Interviewer: The target is the EKC/KEOPS complex subunit BUD32 from sordariomyceta, possibly just one domain of it.

Its sequence is: MPAQPITVPYPVEKSCAINIDFNGDEYVLRWDGDWRMTPDLTSFPLVDNSSVTLIPHSERVKKLWGKSQVLTYGADAHIRILDSCEDGFSVCKVAINDRQRQLLQEEFSLLQHLSSKNIPIVRVHQEPLADEKGIFGFRMERLSNIDIDNAAKYICEVAIAFEELHRGGVVHYDISPSNIMLNHEGLVTIIDFGRAGYIGQEVPSIKIVGRSKGKEIYSVESDNDSLEKVSSMYQF

The starting minibinder is: SNQRYHVLAILAGPARYFTLEVVLSRDELENFLINQGFDPDDVRANIDAGDEFIMEMDEPEDEKLTVFVEPLDN

This is the structural model for those sequences.
């Protein structure tokens, strides 16, 4: 049976949770009360007025967890780095639930499509990470942050990178300094296509941030507004 | 009103991944979002639009709050 989406229509009364990495496994701690007030974790996994549940990862996911460390958590995916890697694709974007798996599969397909073009996007390994439920992740090259204090010199290269993306028919829809990085050659490289889509297609309502404006279509102008903001931030 | 909303709030960053999943009335939803720091006029406009919506904001220590809201109708 496929797992249920996180947005299943029948709601829970209330479920506050935190994901905890402990001794190489991943757990969910649930409690009653203020969701921003973590219970005392000193005696984890024994936590008063809470329940602790091991996340039942597949063997393939467990293997990845055993060979990698979390770099950051995001709402739509986790970023992990492999402890060792021989082929240069050491960074993993990984889903922990069915909603994240669906979003991640869409992103991977888009990145594969773009990788056949001469567009400065993050390179992804052609074989996704998969288990019996389907794709749960993909590996990508390790990139470096642009130092914001020295970012002004990249403004023109960034503009060209997004022109090439748009010429390829894709709108990023999530442009920010954190999604503009440098590859190992020091060249501007675009990441995080989780909200991206094809020019002229309807933007899914779940990807529209902020007030609903009715039907929204992917257009270059959305990216151009964000690019102006990034350029302004780079000049300071 | 009798309108109910499925709410999934995610607070995520380098250190942690918090979630809250809950069903709220219109008034509870409005208060919840305002209490997180969202602008009241933006909150009311999103709720009044009548569709699912997402609100997000940056938080200290490189965290981001993302709130997914879906009206429940049957």
């Amino acid at each position: 049976m496929p797992a249920q989406p996180i947005t299943v229509p029948y709601p829970v009364e209330k479920s506050c949770a935190i994901n905890i990495d402990f001794n190489g496994d991943e757990y969910v701690l649930r409690w009653d009360g203020d969701w921003r007030m973590t219970p005392d974790l000193t005696s984890f996994p024994l936590v008063d007025n809470s329940s602790v549940t091991l996340i039942p990862h597949s063997e393939r996911v467990k293997k990845l967890w055993g060979k990698s460390q979390v770099l950051t958590y995001g709402a739509d995916a986790h970023i992990r780095i492999l402890d060792s890697c021989e082929d240069g694709f050491s960074v993993c974007k990984v889903a922990i639930n069915d909603r994240q798996r669906q979003l991640l599969q869409e992103e991977f397909s888009l990145l594969q499509h773009l990788s056949s073009k001469n567009i400065p996007i993050v390179r992804v390994h052609q074989e996704p990470l998969a288990d019996e439920k389907g794709i749960f992740g993909f590996r990508m090259e390790r990139l470096s942050n642009i130092d914001i204090d020295n970012a002004a010199k990249y403004i023109c290269e960034v503009a060209i990178a997004f022109e090439e993306l748009h010429r390829g028919g894709v709108v990023h829809y999530d442009i920010s300094p954190s999604n503009i990085m440098l590859n190992h050659e020091g060249l501007v490289t675009i990441i995080d296509f989780g909200r991206a889509g094809y020019i002229g297609q309807e933007v899914p309502s779940i990807k529209i941030v902020g007030r609903s404006k009715g039907k929204e279509i992917y257009s270059v102008e959305s990216d151009n507004d964000s690019l102006e903001k990034v350029s302004s931030m780079y000049q300071f | 009103s009798n309108q109910r909303y499925h709410v999934l709030a995610i607070l995520a960053g380098p250190a942690r991944y918090f979630t809250l999943e809950v069903v709220l009335s219109r008034d509870e939803l409005e208060n919840f979002l305002i209490n997180q720091g969202f602008d009241p006029d933006d909150v009311r406009a999103n709720i009044d639009a009548g569709d699912e919506f997402i609100m997000e904001m940056d938080e200290p220590e490189d965290e981001k709050l993302t709130v997914f809201v879906e009206p429940l109708d049957n």

Designer: All structures and binding effects here are computed rather than measured, so they may be mistaken.

Interviewer: The first round edits the binder with p.Ile10Tyr/p.Glu59Gln. What happens?

Designer: It ranks far worse, and the starting design remains the working design. Binder Ile10, in the first strand, rests against target Ala75, while Glu59, in the third, forms a salt bridge with target Arg36. Tyrosine adds bulk and glutamine removes the charge. Either could hurt, but the variant has no reliable pose and I cannot separate them.

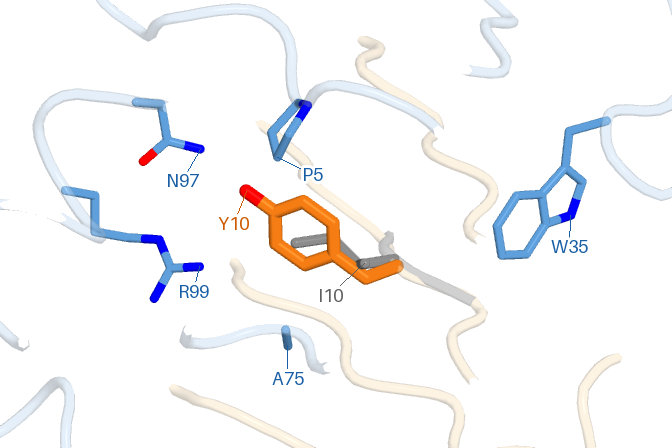
The p.Ile10Tyr site with target Trp35, Ala75 and Arg99, showing the old side chain in gray, the new one in orange and target residues in blue. Only one of the repeated predictions is pictured each time, with dashes for its possible hydrogen bonds; the description keeps to bonds found in a majority of the models.

Interviewer: What about p.Thr19Ser/p.Asn46Leu?

Designer: This pair ranks better, and both edits enter the working design. In the binder's second strand, Ser19 keeps threonine's backbone hydrogen bond with target Ala17. In the second helix, Asn46 lay against target Arg211 and hydrogen-bonded to its backbone. Leucine gives up that bond but covers more of the loop, from Gly210 to Ser212. Binder Arg16 also gains a hydrogen bond to target Thr38. Broader nonpolar contact may help, though neither edit can take the credit alone.

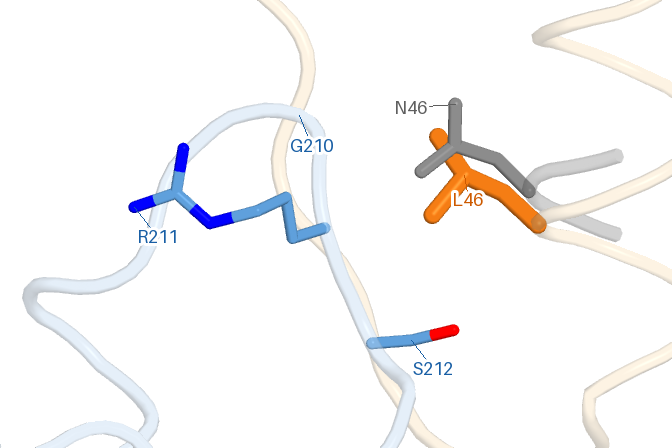
The p.Asn46Leu edit beside target Gly210, Arg211 and Ser212.

Interviewer: How does p.His6Leu fare?

Designer: It is predicted to bind far more weakly, with no dependable placement on the target. Binder His6, in the first strand, has no lasting contact with the target, so the interface does not explain this. It might matter to the binder's own fold.

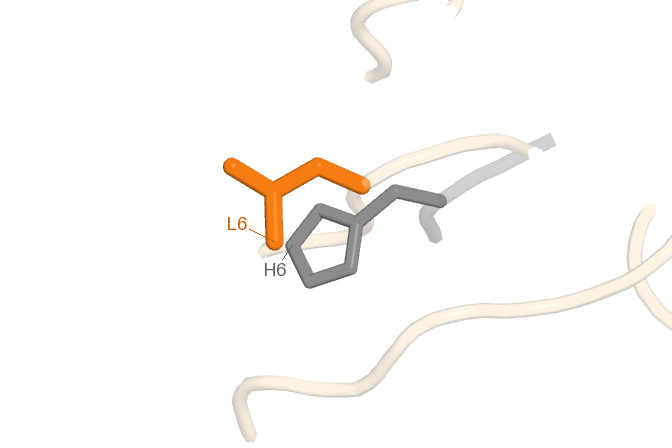
The p.His6Leu site, with no target residue near enough to draw.

Interviewer: And p.Ala9Val, along the same strand?

Designer: The ranking is about the same, so alanine stays. Both side chains touch target Trp35. With valine the binder shifts: its Leu11 leaves Trp35, and its Phe18 trades target Ile18 and Arg36 for Cys16. The larger branched group seems to rearrange the packing without improving it.

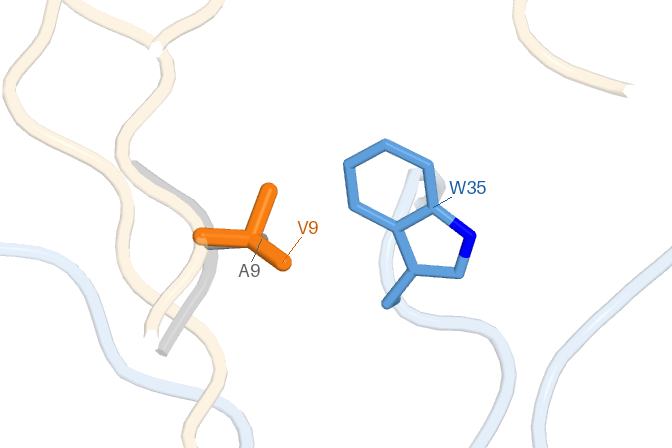
The p.Ala9Val edit next to target Trp35.

Interviewer: What does p.Ala49Ser do?

Designer: Predicted binding is essentially unchanged, and the edit is not kept. This position in the binder's second helix only grazes target Ser212 with either residue. The added hydroxyl finds no steady partner on the target.

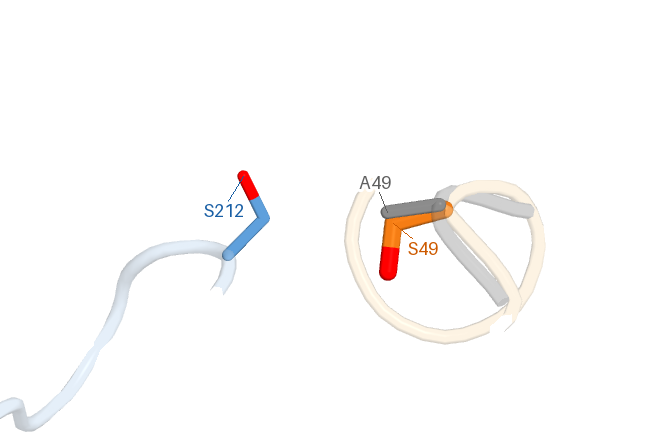
The p.Ala49Ser edit near target Ser212.

Interviewer: Next is p.Tyr17Trp/p.Glu21Arg.

Designer: That ranks far worse and yields no trustworthy pose. Both positions lie in the binder's second strand, which pairs with a target strand. Tyr17 bonds backbone to backbone with target Asn19 and nestles against Asn19, Tyr73 and His78. Glu21 makes a backbone bond with target Ser15. A larger ring may not fit, or the reversed charge may be unwelcome near target Lys14, but the two effects are entangled.

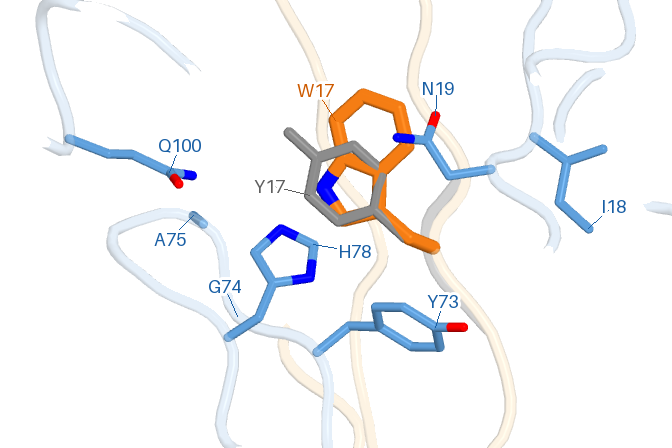
The p.Tyr17Trp edit laid onto the earlier design's pose, with target Asn19, Tyr73 and His78.

Interviewer: How about p.Ile54Val?

Designer: Valine is predicted to bind more weakly. Binder position 54, in the third strand, still touches target Ile206 and Val209 and keeps its backbone bond with Gly210. Being a carbon shorter, valine probably fills this hydrophobic spot less well. Contacts also change elsewhere, with binder Phe18 losing target Trp35 and Arg36, so the cost may not be purely local.

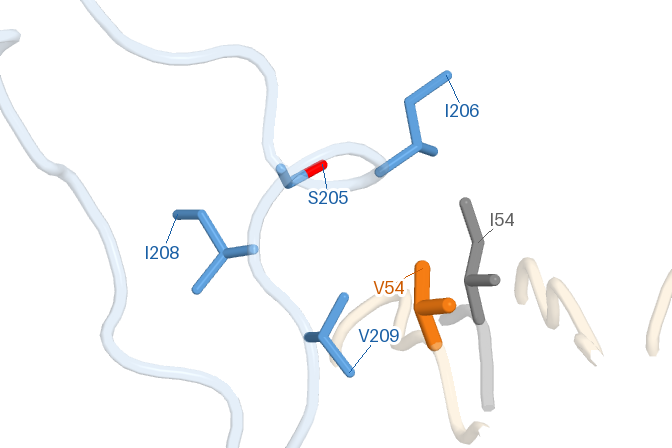
The p.Ile54Val edit with target Ile206, Ile208 and Val209.

Interviewer: And its neighbor, with p.Met55Ile?

Designer: It ranks about level, and methionine stays. Binder Met55 only brushes target Val209, and isoleucine brushes Val209 and Gly210. Neighboring side chains in a strand point opposite ways, which may be why this position contributes so little.

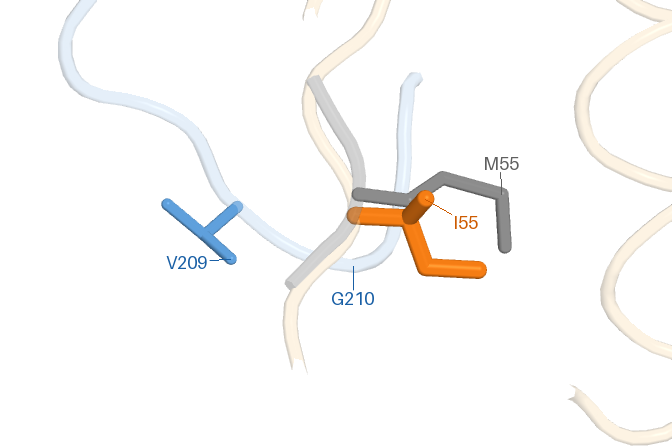
The p.Met55Ile edit near target Val209 and Gly210.

Interviewer: What comes of p.Pro14Met/p.Leu46His?

Designer: Together they rank worse. Binder Pro14, in the loop between the first two strands, skims target Leu71, Thr72 and Tyr73, whereas methionine makes a backbone hydrogen bond to Thr72. His46 bonds to the backbone of target Arg211, as asparagine did, but loses Ser212. Binder Leu20 and Val22 also leave target Lys14. The new bonds bring no net gain, perhaps because the loop loses proline's stiffness or the helix loses leucine's packing.

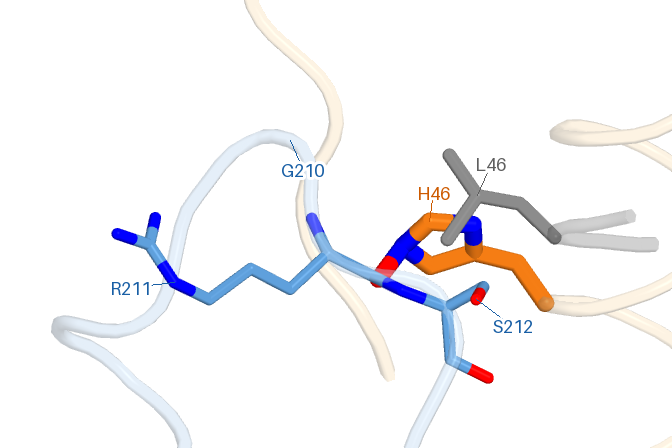
The p.Leu46His edit beside target Gly210, Arg211 and Ser212.

Interviewer: What is the result for p.Arg16Leu?

Designer: Weaker binding is predicted. Arg16, in the binder's second strand, hydrogen-bonds to target Thr38. Leucine has no polar tip to do that and makes only glancing contact with target Tyr73. Binder Phe18 also loses target Met37, so the arginine may help settle this stretch against the target loop.

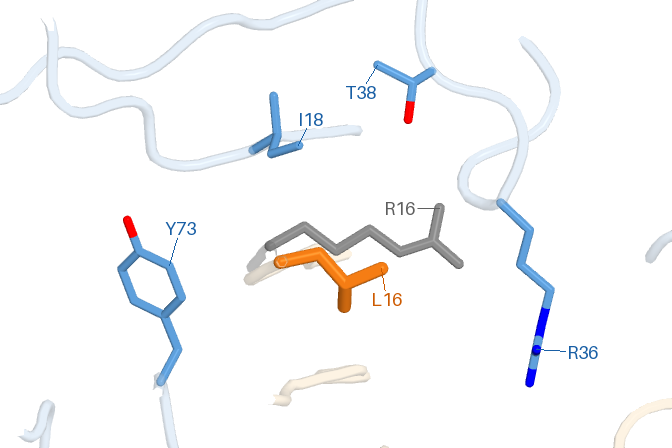
The p.Arg16Leu edit with target Arg36, Thr38 and Tyr73.

Interviewer: And p.Arg16Tyr at the same position?

Designer: It also ranks worse, so arginine stays. The tyrosine ring leans on target Ile18, but the Thr38 bond is gone and binder Phe18 again loses target Met37. Both replacements suggest that arginine's long polar reach is worth more here than nonpolar contact.

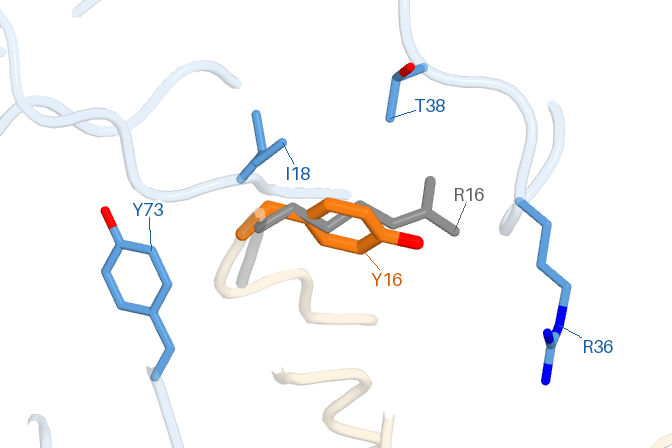
The p.Arg16Tyr edit with target Ile18, Arg36 and Thr38.

Interviewer: What about the combination p.Arg16Tyr/p.Phe18Trp?

Designer: It ranks far worse, and no convincing pose emerges. Besides giving up the Arg16 bond, it enlarges binder Phe18, which is surrounded by target Ile18, Trp31 and the loop from Trp35 to Thr38. Since Tyr16 alone costs less, tryptophan appears to add damage in this combination, plausibly by crowding the pocket.

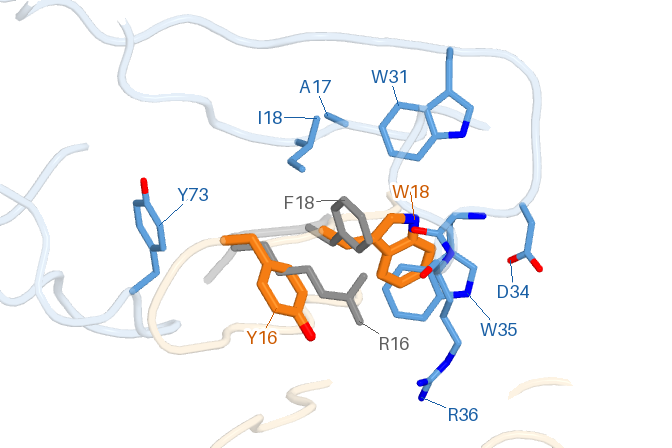
The p.Arg16Tyr/p.Phe18Trp variant laid onto the earlier design's pose, with target Ile18, Trp31, Trp35 and Arg36.

Interviewer: How does p.Ala9Arg/p.Phe18Tyr turn out?

Designer: Predicted binding is much weaker, and the binder moves. Arg9 loses alanine's contact with target Trp35. Tyr18 leaves most of phenylalanine's pocket and lies against target Thr38 and Leu41. Binder Tyr17 also loses its backbone bond with target Asn19, so the strand pairing suffers. A long charged chain at 9 or a longer aromatic at 18 could be responsible.

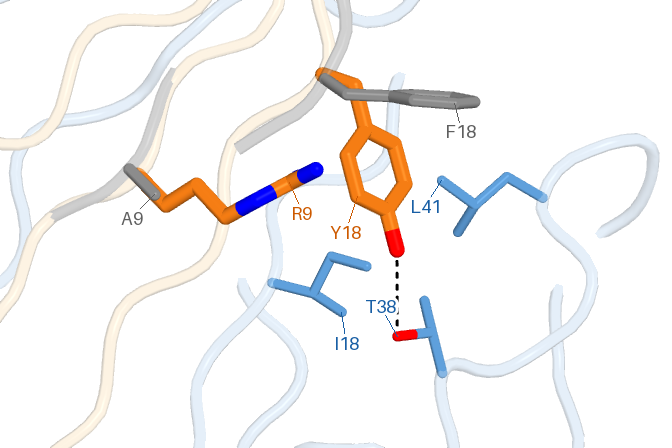
The p.Ala9Arg/p.Phe18Tyr variant, with the old binder laid onto the new pose and target Ile18, Thr38 and Leu41 drawn.

Interviewer: Now p.Ser19Asp.

Designer: This ranks far worse, leaving no credible pose. Binder Ser19 pairs with target Ala17 through its backbone, as threonine did. Aspartate has the same backbone atoms but is poorly suited to strands, and its charge would be costly to bury. Either might disrupt the pairing.

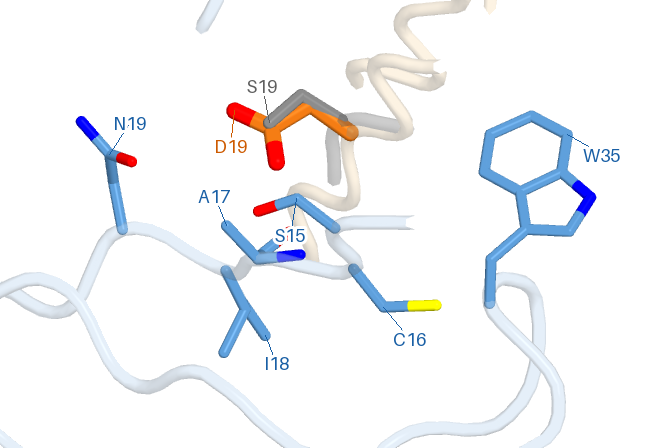
The p.Ser19Asp edit laid onto the earlier design's pose, with target Ser15, Ala17 and Asn19.

Interviewer: What does p.Leu20Phe bring?

Designer: No real change in ranking, so leucine is retained. Binder Leu20, in the second strand, lies against target Lys14 and Trp35. Phenylalanine keeps Trp35 and swaps Lys14 for Cys16, while binder Leu11 loses Trp35. Either hydrophobic side chain seems adequate, with gains and losses roughly cancelling.

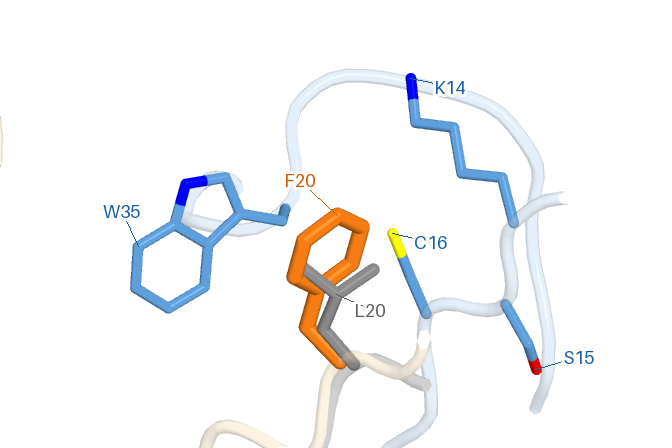
The p.Leu20Phe edit with target Lys14, Cys16 and Trp35.

Interviewer: And p.Phe32Ile?

Designer: It ranks about the same and is not carried forward. Phe32, in the binder's first helix, just reaches target Trp35. With isoleucine the pose shifts, and the side chain instead grazes target Thr7 and Pro9. The ring appears dispensable in this design.

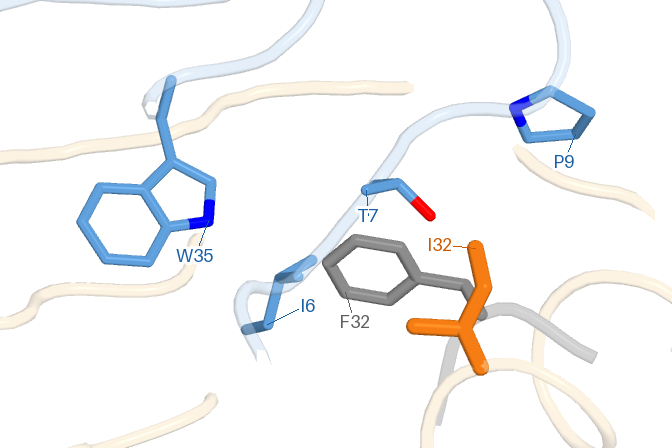
The p.Phe32Ile edit with target Thr7, Pro9 and Trp35.

Interviewer: What about p.Phe32Tyr there?

Designer: Tyrosine is predicted to bind far more weakly. It touches target Trp35 as lightly as phenylalanine does. Binder Phe18 loses target Arg36 and Met37, but that also happens with isoleucine, so the contacts do not explain the drop. Perhaps the hydroxyl is awkward in a place suited to nonpolar groups.

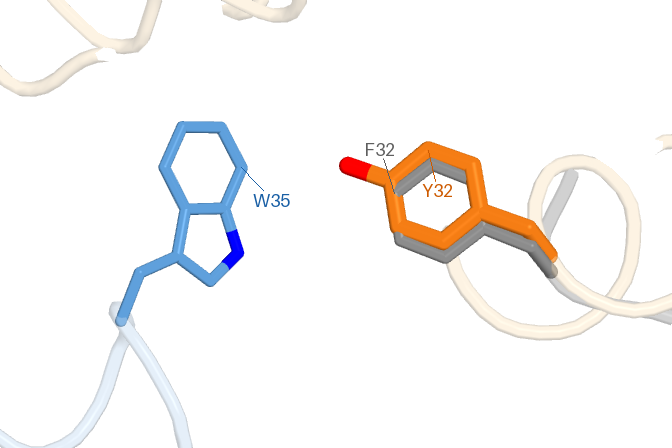
The p.Phe32Tyr edit next to target Trp35.

Interviewer: How does p.Phe18Gln fare?

Designer: It ranks better and joins the working design. Binder Gln18 keeps phenylalanine's packing against target Ile18, Trp31 and Thr38. It loses Met37, but hydrogen-bonds to Thr38 and to the backbone of Trp35 and Arg36. Binder Phe32 also settles onto target Trp35. I infer that the pocket has a polar rim that a slim, flexible amide can satisfy, whereas the larger aromatics may be too bulky or rigid to use it.

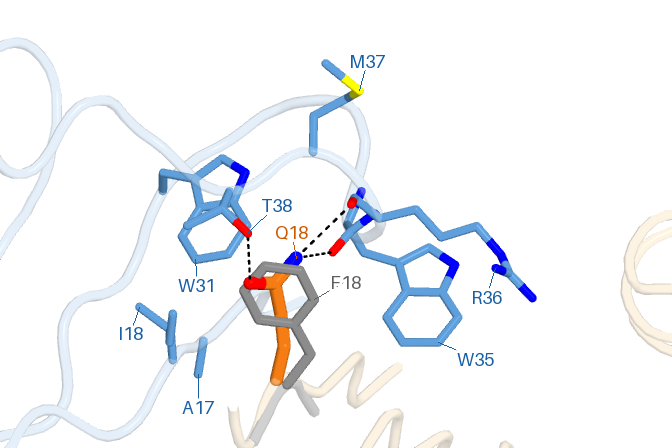
The p.Phe18Gln edit with target Ile18, Trp31, Trp35, Arg36 and Thr38.

Interviewer: Which design is best overall?

Designer: The one carrying p.Phe18Gln/p.Thr19Ser/p.Asn46Leu. It ranks far better than the start, and its interface is predicted with confidence.

Its sequence is: SNQRYHVLAILAGPARYQSLEVVLSRDELENFLINQGFDPDDVRALIDAGDEFIMEMDEPEDEKLTVFVEPLDN

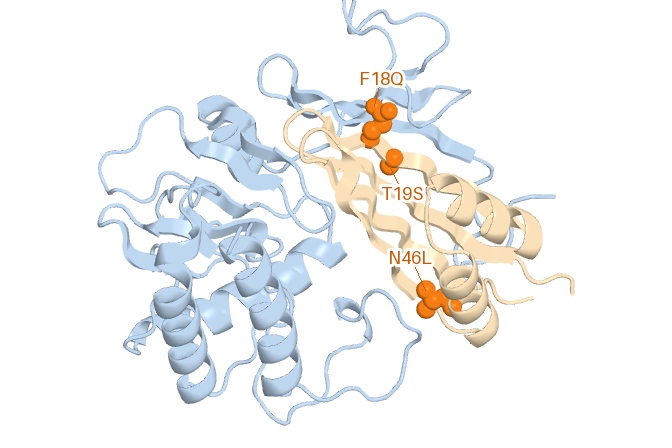
The final complex, with the target in pale blue, the binder in pale orange and the side chains that differ from the start as orange spheres.

Interviewer: So what does this target want from a binder?

Designer: The predictions favor a strand that pairs with target Ser15, Ala17 and Asn19 through binder positions 21, 19 and 17, with a small neutral residue at 19 and Tyr17 against target Tyr73 and His78. They favor polar side chains facing the target loop from Trp35 to Thr38, namely arginine at binder position 16 and glutamine at 18.

Around target Trp35, the modelled binder uses nonpolar residues at 9, 11, 20, 32 and 65. At the target loop from Val209 to Ser212, isoleucine is preferred to valine at binder position 54, and leucine looks suitable at 46, though it was never changed alone. Binder Glu56 and Glu59 add salt bridges to target Arg195 and Arg36.

The predictions argue against aspartate at binder position 19, leucine or tyrosine at 16 and, less certainly because those edits were paired, larger rings at 10, 17 and 18. The edits at 49 and 55 offer nothing, yet little contact does not make a position safe to change: leucine at 6 and tyrosine at 32 both carry large predicted costs.